The surface this binder covers is mostly made of strands, with a few loop residues alongside, and it mixes hydrophobic side chains with charges of both signs. It belongs to an FHA domain-containing protein from Myxococcus, and the binder is a nanobody (VHH).

Target sequence: MSQIAVHIEDTRTGQVETRYVDNLEARCSRETGIVIGSAEDCDIVLTSPDVCAHHARWYPGGYHRFVLLLDEDAVIHNSRGDPYRGGETLRVDHRPFQIGPFIISI

Starting binder: QVQLVESGGGLVQVGGSLRLSCVVSGSVSSLDDVGWYRQAPGKRREMVADIFDDDYILYAGSVKGRFTISRDNAKKTSYLQMNNVKPEDTGVYYCRLQLSRAYWGQGTQVTVSS

Every structure and outcome here is a computed prediction, untested by experiment. Numbering runs sequentially along each chain rather than following an antibody scheme. Substitutions are always in the binder, and each variant is compared with its parent, the best design so far.

## Variant 1

Q: Binder Tyr56, in CDR2, hydrogen-bonds to the backbone of target Pro60 and packs against Pro60, Gly61, Gly62, Val67 and Arg91. Binder Asp33 (CDR1) grazes target Tyr84, and binder Leu99 (CDR3) grazes target Arg80 and Asp82. Are p.Asp33Ser, p.Tyr56Ile and p.Leu99Ser together predicted to strengthen or weaken binding?

A: Predicted to weaken it, with no reliable pose. Losing tyrosine's ring and hydroxyl is the likeliest cause, though it is not isolated.

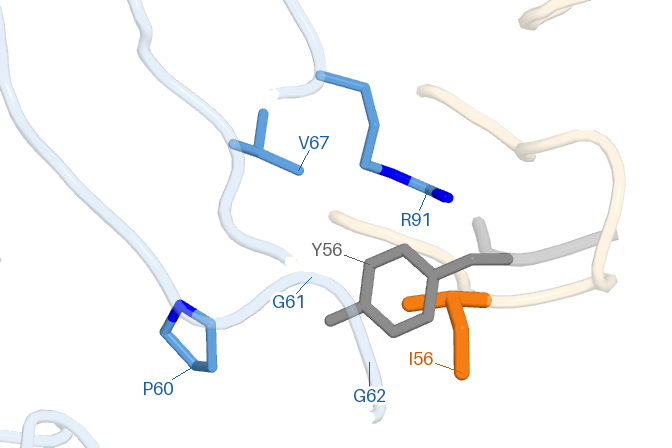
The p.Tyr56Ile site, with the old side chain gray, the new one orange, and target Pro60, Gly61, Gly62, Val67 and Arg91 blue. Throughout, dashed lines are the polar contacts of just the one model drawn; a bond that most other predictions lack is treated as absent in the text.

## Variant 2

Q: Binder Leu58, in CDR2, rests against target Val67. Give a verdict on p.Leu58Glu: tighter, looser or the same predicted binding?

A: Looser, and the binder cannot be placed with confidence. A carboxylate probably suits this hydrophobic contact poorly.

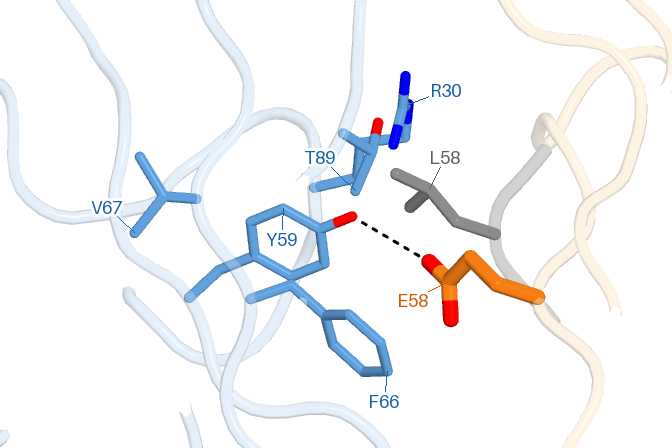
p.Leu58Glu near target Tyr59, Phe66 and Val67.

## Variant 3

Q: In CDR2, Phe52 packs against target Val67 and Arg91, Asp53 forms salt bridges with target Arg65 and Arg91, and Tyr56 bonds to the target's Pro60 backbone. Good or bad for predicted binding: p.Phe52Thr, p.Asp53Gly and p.Tyr56Phe together?

A: Bad. No dependable pose emerges. A ring, a charge and a hydroxyl vanish at once, and any could matter.

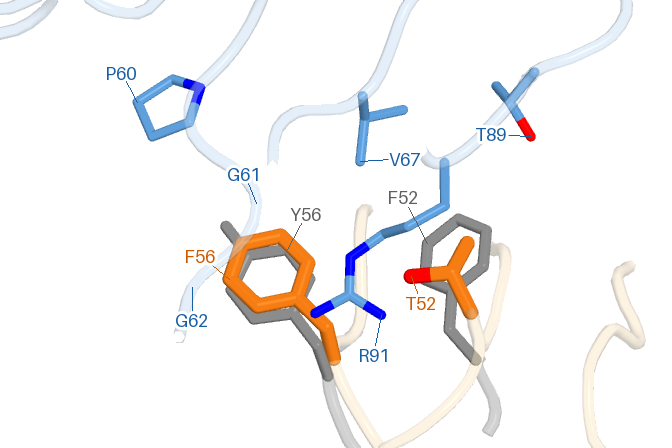
p.Tyr56Phe and p.Phe52Thr overlaid on the parent's pose, near target Pro60, Val67 and Arg91.

## Variant 4

Q: Binder Phe52 lies on target Val67 and Arg91, while binder Asp54 packs against target Tyr63 and pairs with Arg65 and Arg91. Is p.Phe52Tyr with p.Asp54Phe a predicted downgrade from the parent?

A: Yes, a downgrade, with uncertain placement. Removing an acid that faces two arginines may be responsible.

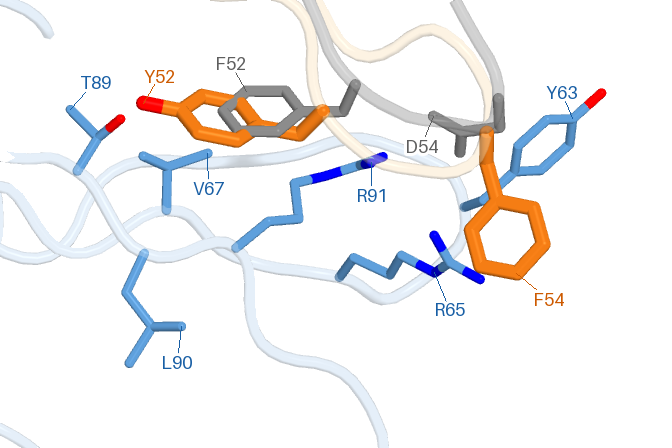
p.Phe52Tyr and p.Asp54Phe overlaid on the parent's pose, near target Tyr63, Arg65 and Arg91.

## Variant 5

Q: Does p.Phe52Glu alone, replacing the ring on target Val67 and Arg91, damage the predicted interface?

A: Yes, binding likely suffers, and no convincing pose remains. Glutamate could in principle pair with target Arg91, but covering Val67 with a ring seems to matter more.

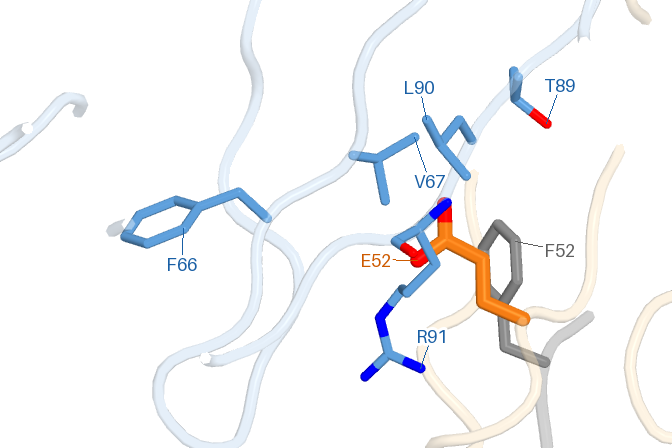
p.Phe52Glu overlaid on the parent's pose, near target Val67, Thr89 and Arg91.

## Variant 6

Q: In CDR3, Leu99 brushes target Arg80 and Asp82, and Ser100 brushes target Asp82 and Pro83. Is p.Leu99Arg with p.Ser100Val predicted to strengthen or weaken binding?

A: Predicted to weaken it, leaving no trustworthy pose. Such light contacts do not explain the loss.

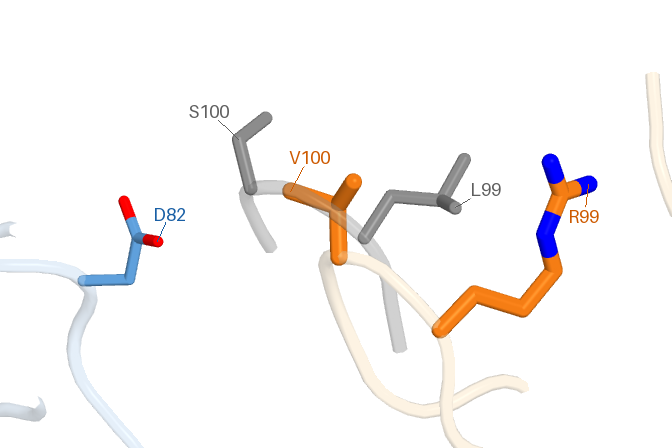
p.Leu99Arg and p.Ser100Val near target Asp82.

## Variant 7

Q: Binder Asp33 and Leu99 only skim the target, while binder Phe52 packs against target Val67 and Arg91. Give a verdict on p.Asp33Pro, p.Phe52Tyr and p.Leu99Gly together: tighter, looser or the same predicted binding?

A: Tighter, so this becomes the parent. Tyr52 keeps the packing and adds a hydrogen bond to target Thr89, while Pro33 and Gly99 make no lasting contact. Framework Tyr37 gains packing and a backbone hydrogen bond at target Gly87, and binder Asp53 loses its bridge to target Arg65. No substitution can take sole credit, but tolerance of Tyr52 casts more suspicion on p.Asp54Phe in variant 4.

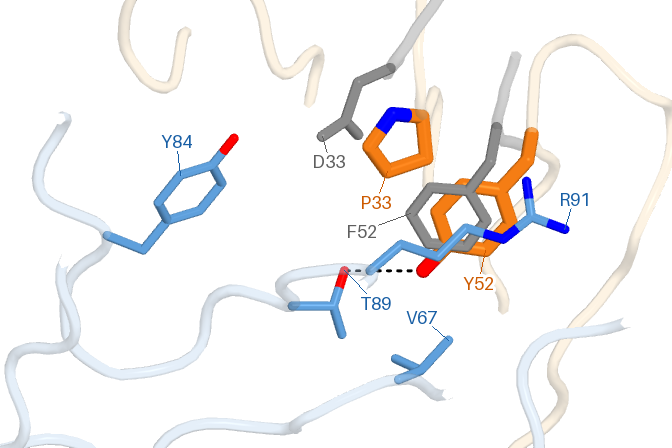
p.Phe52Tyr and p.Asp33Pro with target Val67, Tyr84, Thr89 and Arg91.

## Variant 8

Q: Binder Tyr52 bonds to target Thr89, binder Tyr56 bonds to the target's Pro60 backbone, and binder Gly99 has no stable contact. Good or bad for predicted binding: p.Tyr52Trp, p.Tyr56Phe and p.Gly99Leu together?

A: Bad, by a wide margin, with no reliable pose. Both tyrosine hydroxyls are gone, but this variant cannot show which change matters.

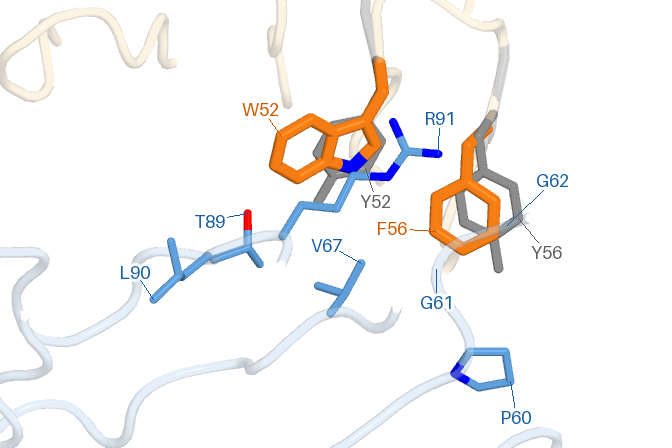
p.Tyr56Phe and p.Tyr52Trp overlaid on the parent's pose, near target Pro60, Val67, Thr89 and Arg91.

## Variant 9

Q: Binder Tyr52 contacts target Val67, Thr89 and Arg91, and Gln98, in CDR3, packs against target Tyr84. Is p.Tyr52Trp with p.Gln98Arg a predicted downgrade?

A: No, a large upgrade, and both are carried forward. Arg98 stays on target Tyr84 and adds a salt bridge to Glu88 and a hydrogen bond to the Pro83 backbone. Trp52 keeps the packing without the Thr89 bond. Framework Met47 now packs against target Thr89, while binder Tyr37 leaves target Gly87 and binder Arg96 loses a bond to target Thr89. Arginine's reach and charge and tryptophan's broad ring may both help.

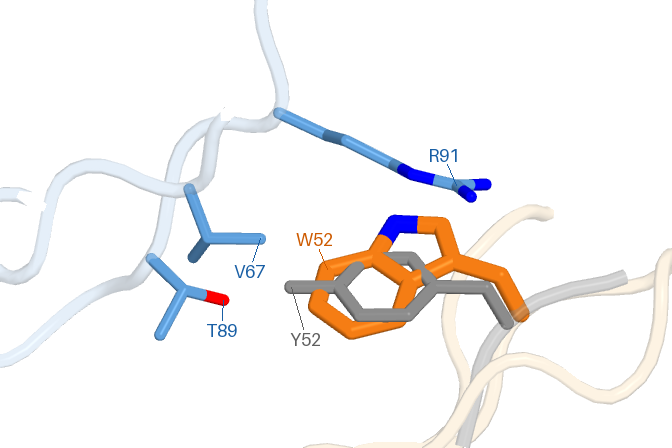
p.Tyr52Trp with target Val67, Thr89 and Arg91.

## Variant 10

Q: Binder Pro33 grazes target Thr89. Binder Arg96 and Arg98 both pair with target Glu88 and bond to the target's backbone, at Thr89 and Pro83 respectively. Do p.Pro33Met, p.Arg96Phe and p.Arg98Glu together damage the predicted interface?

A: Yes, binding likely suffers severely, and the pose becomes uncertain. Target Glu88 loses both positive partners and is offered a like charge, which probably repels it.

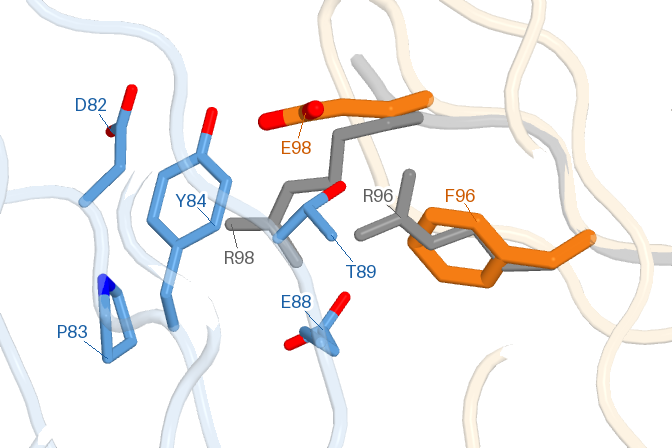
p.Arg98Glu and p.Arg96Phe overlaid on the parent's pose, near target Tyr84, Glu88 and Thr89.

## Variant 11

Q: Binder Gly99 makes only glancing contact with target Tyr84. Is p.Gly99Leu predicted to strengthen or weaken binding?

A: Predicted to strengthen it, so the original leucine returns to the parent. It too only grazes target Tyr84, and binder Arg96 shifts its hydrogen bond from the backbone of target Thr89 to the side chain. These contacts explain little; leucine may steady CDR3. With Trp52 and Leu99 both accepted, p.Tyr56Phe becomes the main suspect in variant 8.

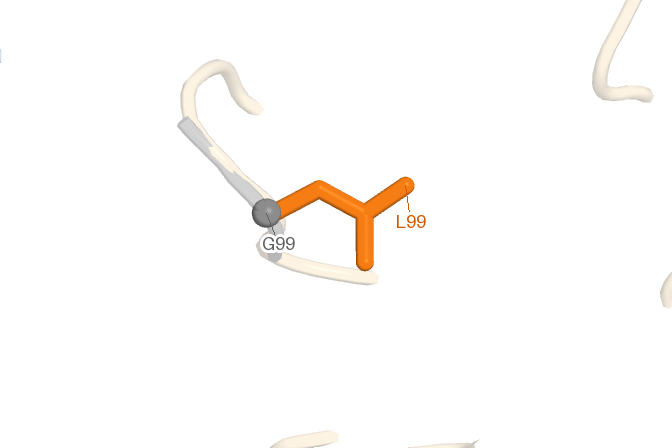
p.Gly99Leu, with no target residue near enough to draw.

## Variant 12

Q: Binder Asp50, in CDR2, hydrogen-bonds to target Thr89. Give a verdict on p.Asp50Val: tighter, looser or the same predicted binding?

A: Much looser. Val50 scarcely reaches target Thr89, and binder Arg96 also loses its bond there. Binder Tyr37 gives up target Glu88 and the Thr89 backbone, bonding to the Gly87 backbone instead. Asp50 appears to support a polar network that valine cannot join.

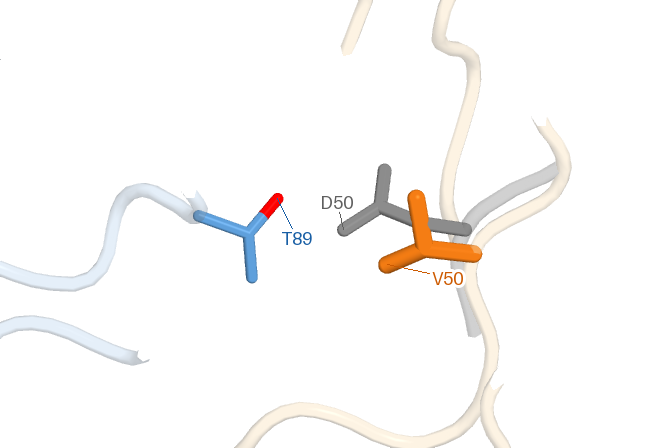
p.Asp50Val beside target Thr89.

## Variant 13

Q: Binder Asp50 and Arg96 bond to target Thr89, and binder Arg96 and Arg98 pair with target Glu88. Good or bad for predicted binding: p.Asp50Ser, p.Arg96Leu and p.Arg98Gly together?

A: Very bad, with no credible pose. Stripping away so many polar partners probably explains it, though their shares cannot be separated.

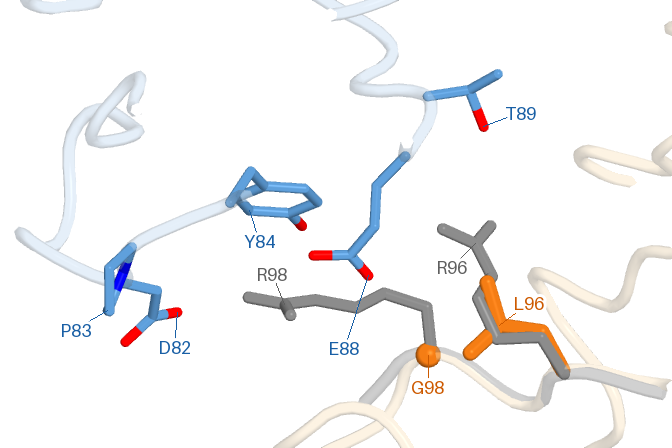
p.Arg98Gly and p.Arg96Leu overlaid on the parent's pose, near target Tyr84, Glu88 and Thr89.

## Variant 14

Q: Val34, in CDR1, has no persistent target contact, while binder Arg98 engages target Pro83, Tyr84 and Glu88. Is p.Val34Met with p.Arg98Gln a predicted downgrade?

A: Yes, a steep one, and placement is unreliable. The lost arginine contacts could explain it, but methionine might also disturb the binder's own packing.

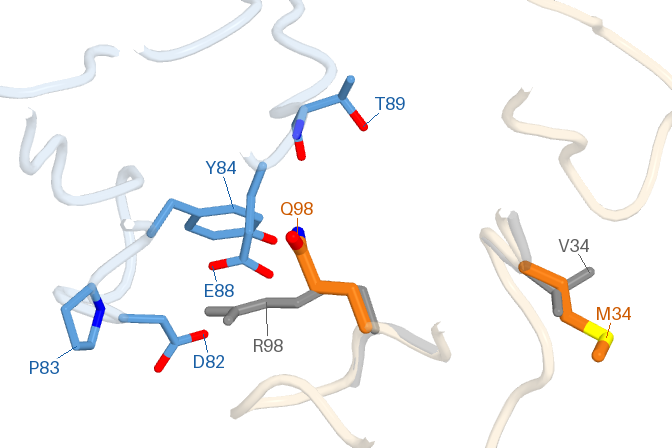
p.Arg98Gln and p.Val34Met overlaid on the parent's pose, near target Pro83, Tyr84 and Glu88.

## Variant 15

Q: Does p.Arg98Gln alone, replacing that partner of target Pro83, Tyr84 and Glu88, damage the predicted interface?

A: Yes, binding likely suffers greatly, again without a dependable pose. This isolates Arg98 as a major contributor. Shorter, neutral glutamine cannot form the salt bridge to target Glu88, which is probably part of the reason.

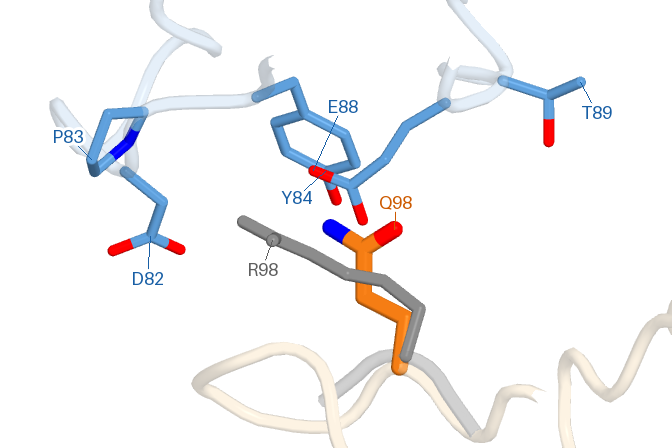
p.Arg98Gln overlaid on the parent's pose, near target Pro83, Tyr84 and Glu88.

## Variant 16

Q: Binder Trp52 now packs against target Val67, Thr89 and Arg91. Is p.Trp52Phe predicted to strengthen or weaken binding?

A: Predicted to weaken it. Phe52 keeps target Val67 and Arg91 but misses Thr89, where binder Arg96 also loses its bond. New salt bridges (binder Arg44 to target Asp73, binder Asp53 to target Arg91) and a hydrogen bond from binder Arg98 to target Tyr84 do not compensate. The larger ring probably covers this patch better.

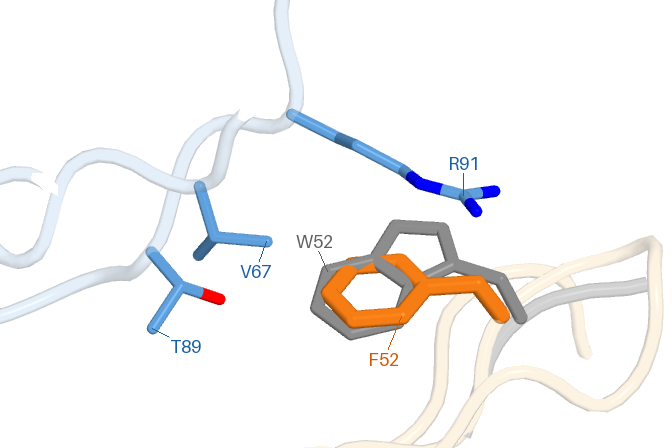
p.Trp52Phe with target Val67, Thr89 and Arg91.

## Variant 17

Q: Binder Arg96 pairs with target Glu88 and bonds to Thr89, while binder Ser100 skims target Asp82. Give a verdict on p.Arg96Asn with p.Ser100Glu: tighter, looser or the same predicted binding?

A: Far looser, with no convincing pose. Asparagine cannot keep the salt bridge, and glutamate adds negative charge near target Asp82. Either could be responsible.

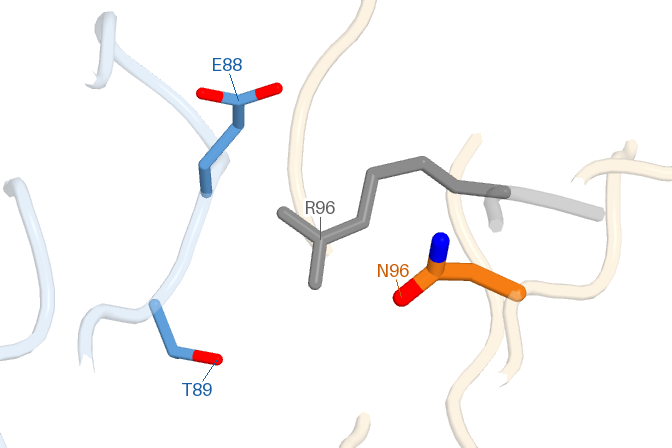
p.Arg96Asn near target Glu88 and Thr89.

## What the target favors

The best design is variant 11, which differs from the start by p.Asp33Pro, p.Phe52Trp and p.Gln98Arg. It is predicted to bind far better, with a confidently modelled interface.

Final binder: QVQLVESGGGLVQVGGSLRLSCVVSGSVSSLDPVGWYRQAPGKRREMVADIWDDDYILYAGSVKGRFTISRDNAKKTSYLQMNNVKPEDTGVYYCRLRLSRAYWGQGTQVTVSS

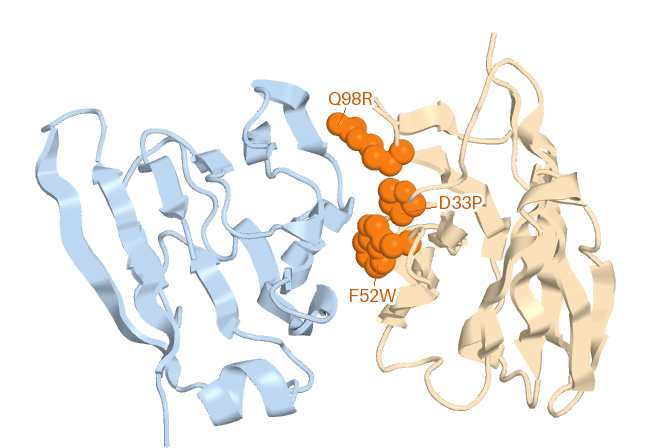
The final complex, with the target pale blue, the binder pale orange and side chains that differ from the start as orange spheres.

The predictions favor arginine at binder position 98, reaching target Pro83, Tyr84 and Glu88, and a large aromatic at 52, preferably tryptophan, over target Val67, Thr89 and Arg91. They also favor Asp50 as a hydrogen-bond partner for target Thr89, hydrophobic Leu58 against target Tyr59 and Val67, and leucine over glycine at 99.

Binder Arg96 beside target Glu88, Asp54 beside target Arg91 and Tyr56 along target Pro60 to Gly62 look worth keeping, though none is changed alone. The value of Pro33 is likewise unresolved. Framework Tyr37, Arg44 and Met47 complete the interface, with Arg44 pairing with target Asp71 and Glu72, but are never varied.

The predictions argue against acids at binder positions 52 and 58, a nonpolar residue at 50, removing positive charge near target Glu88 and, more tentatively, losing the hydroxyl of binder Tyr56.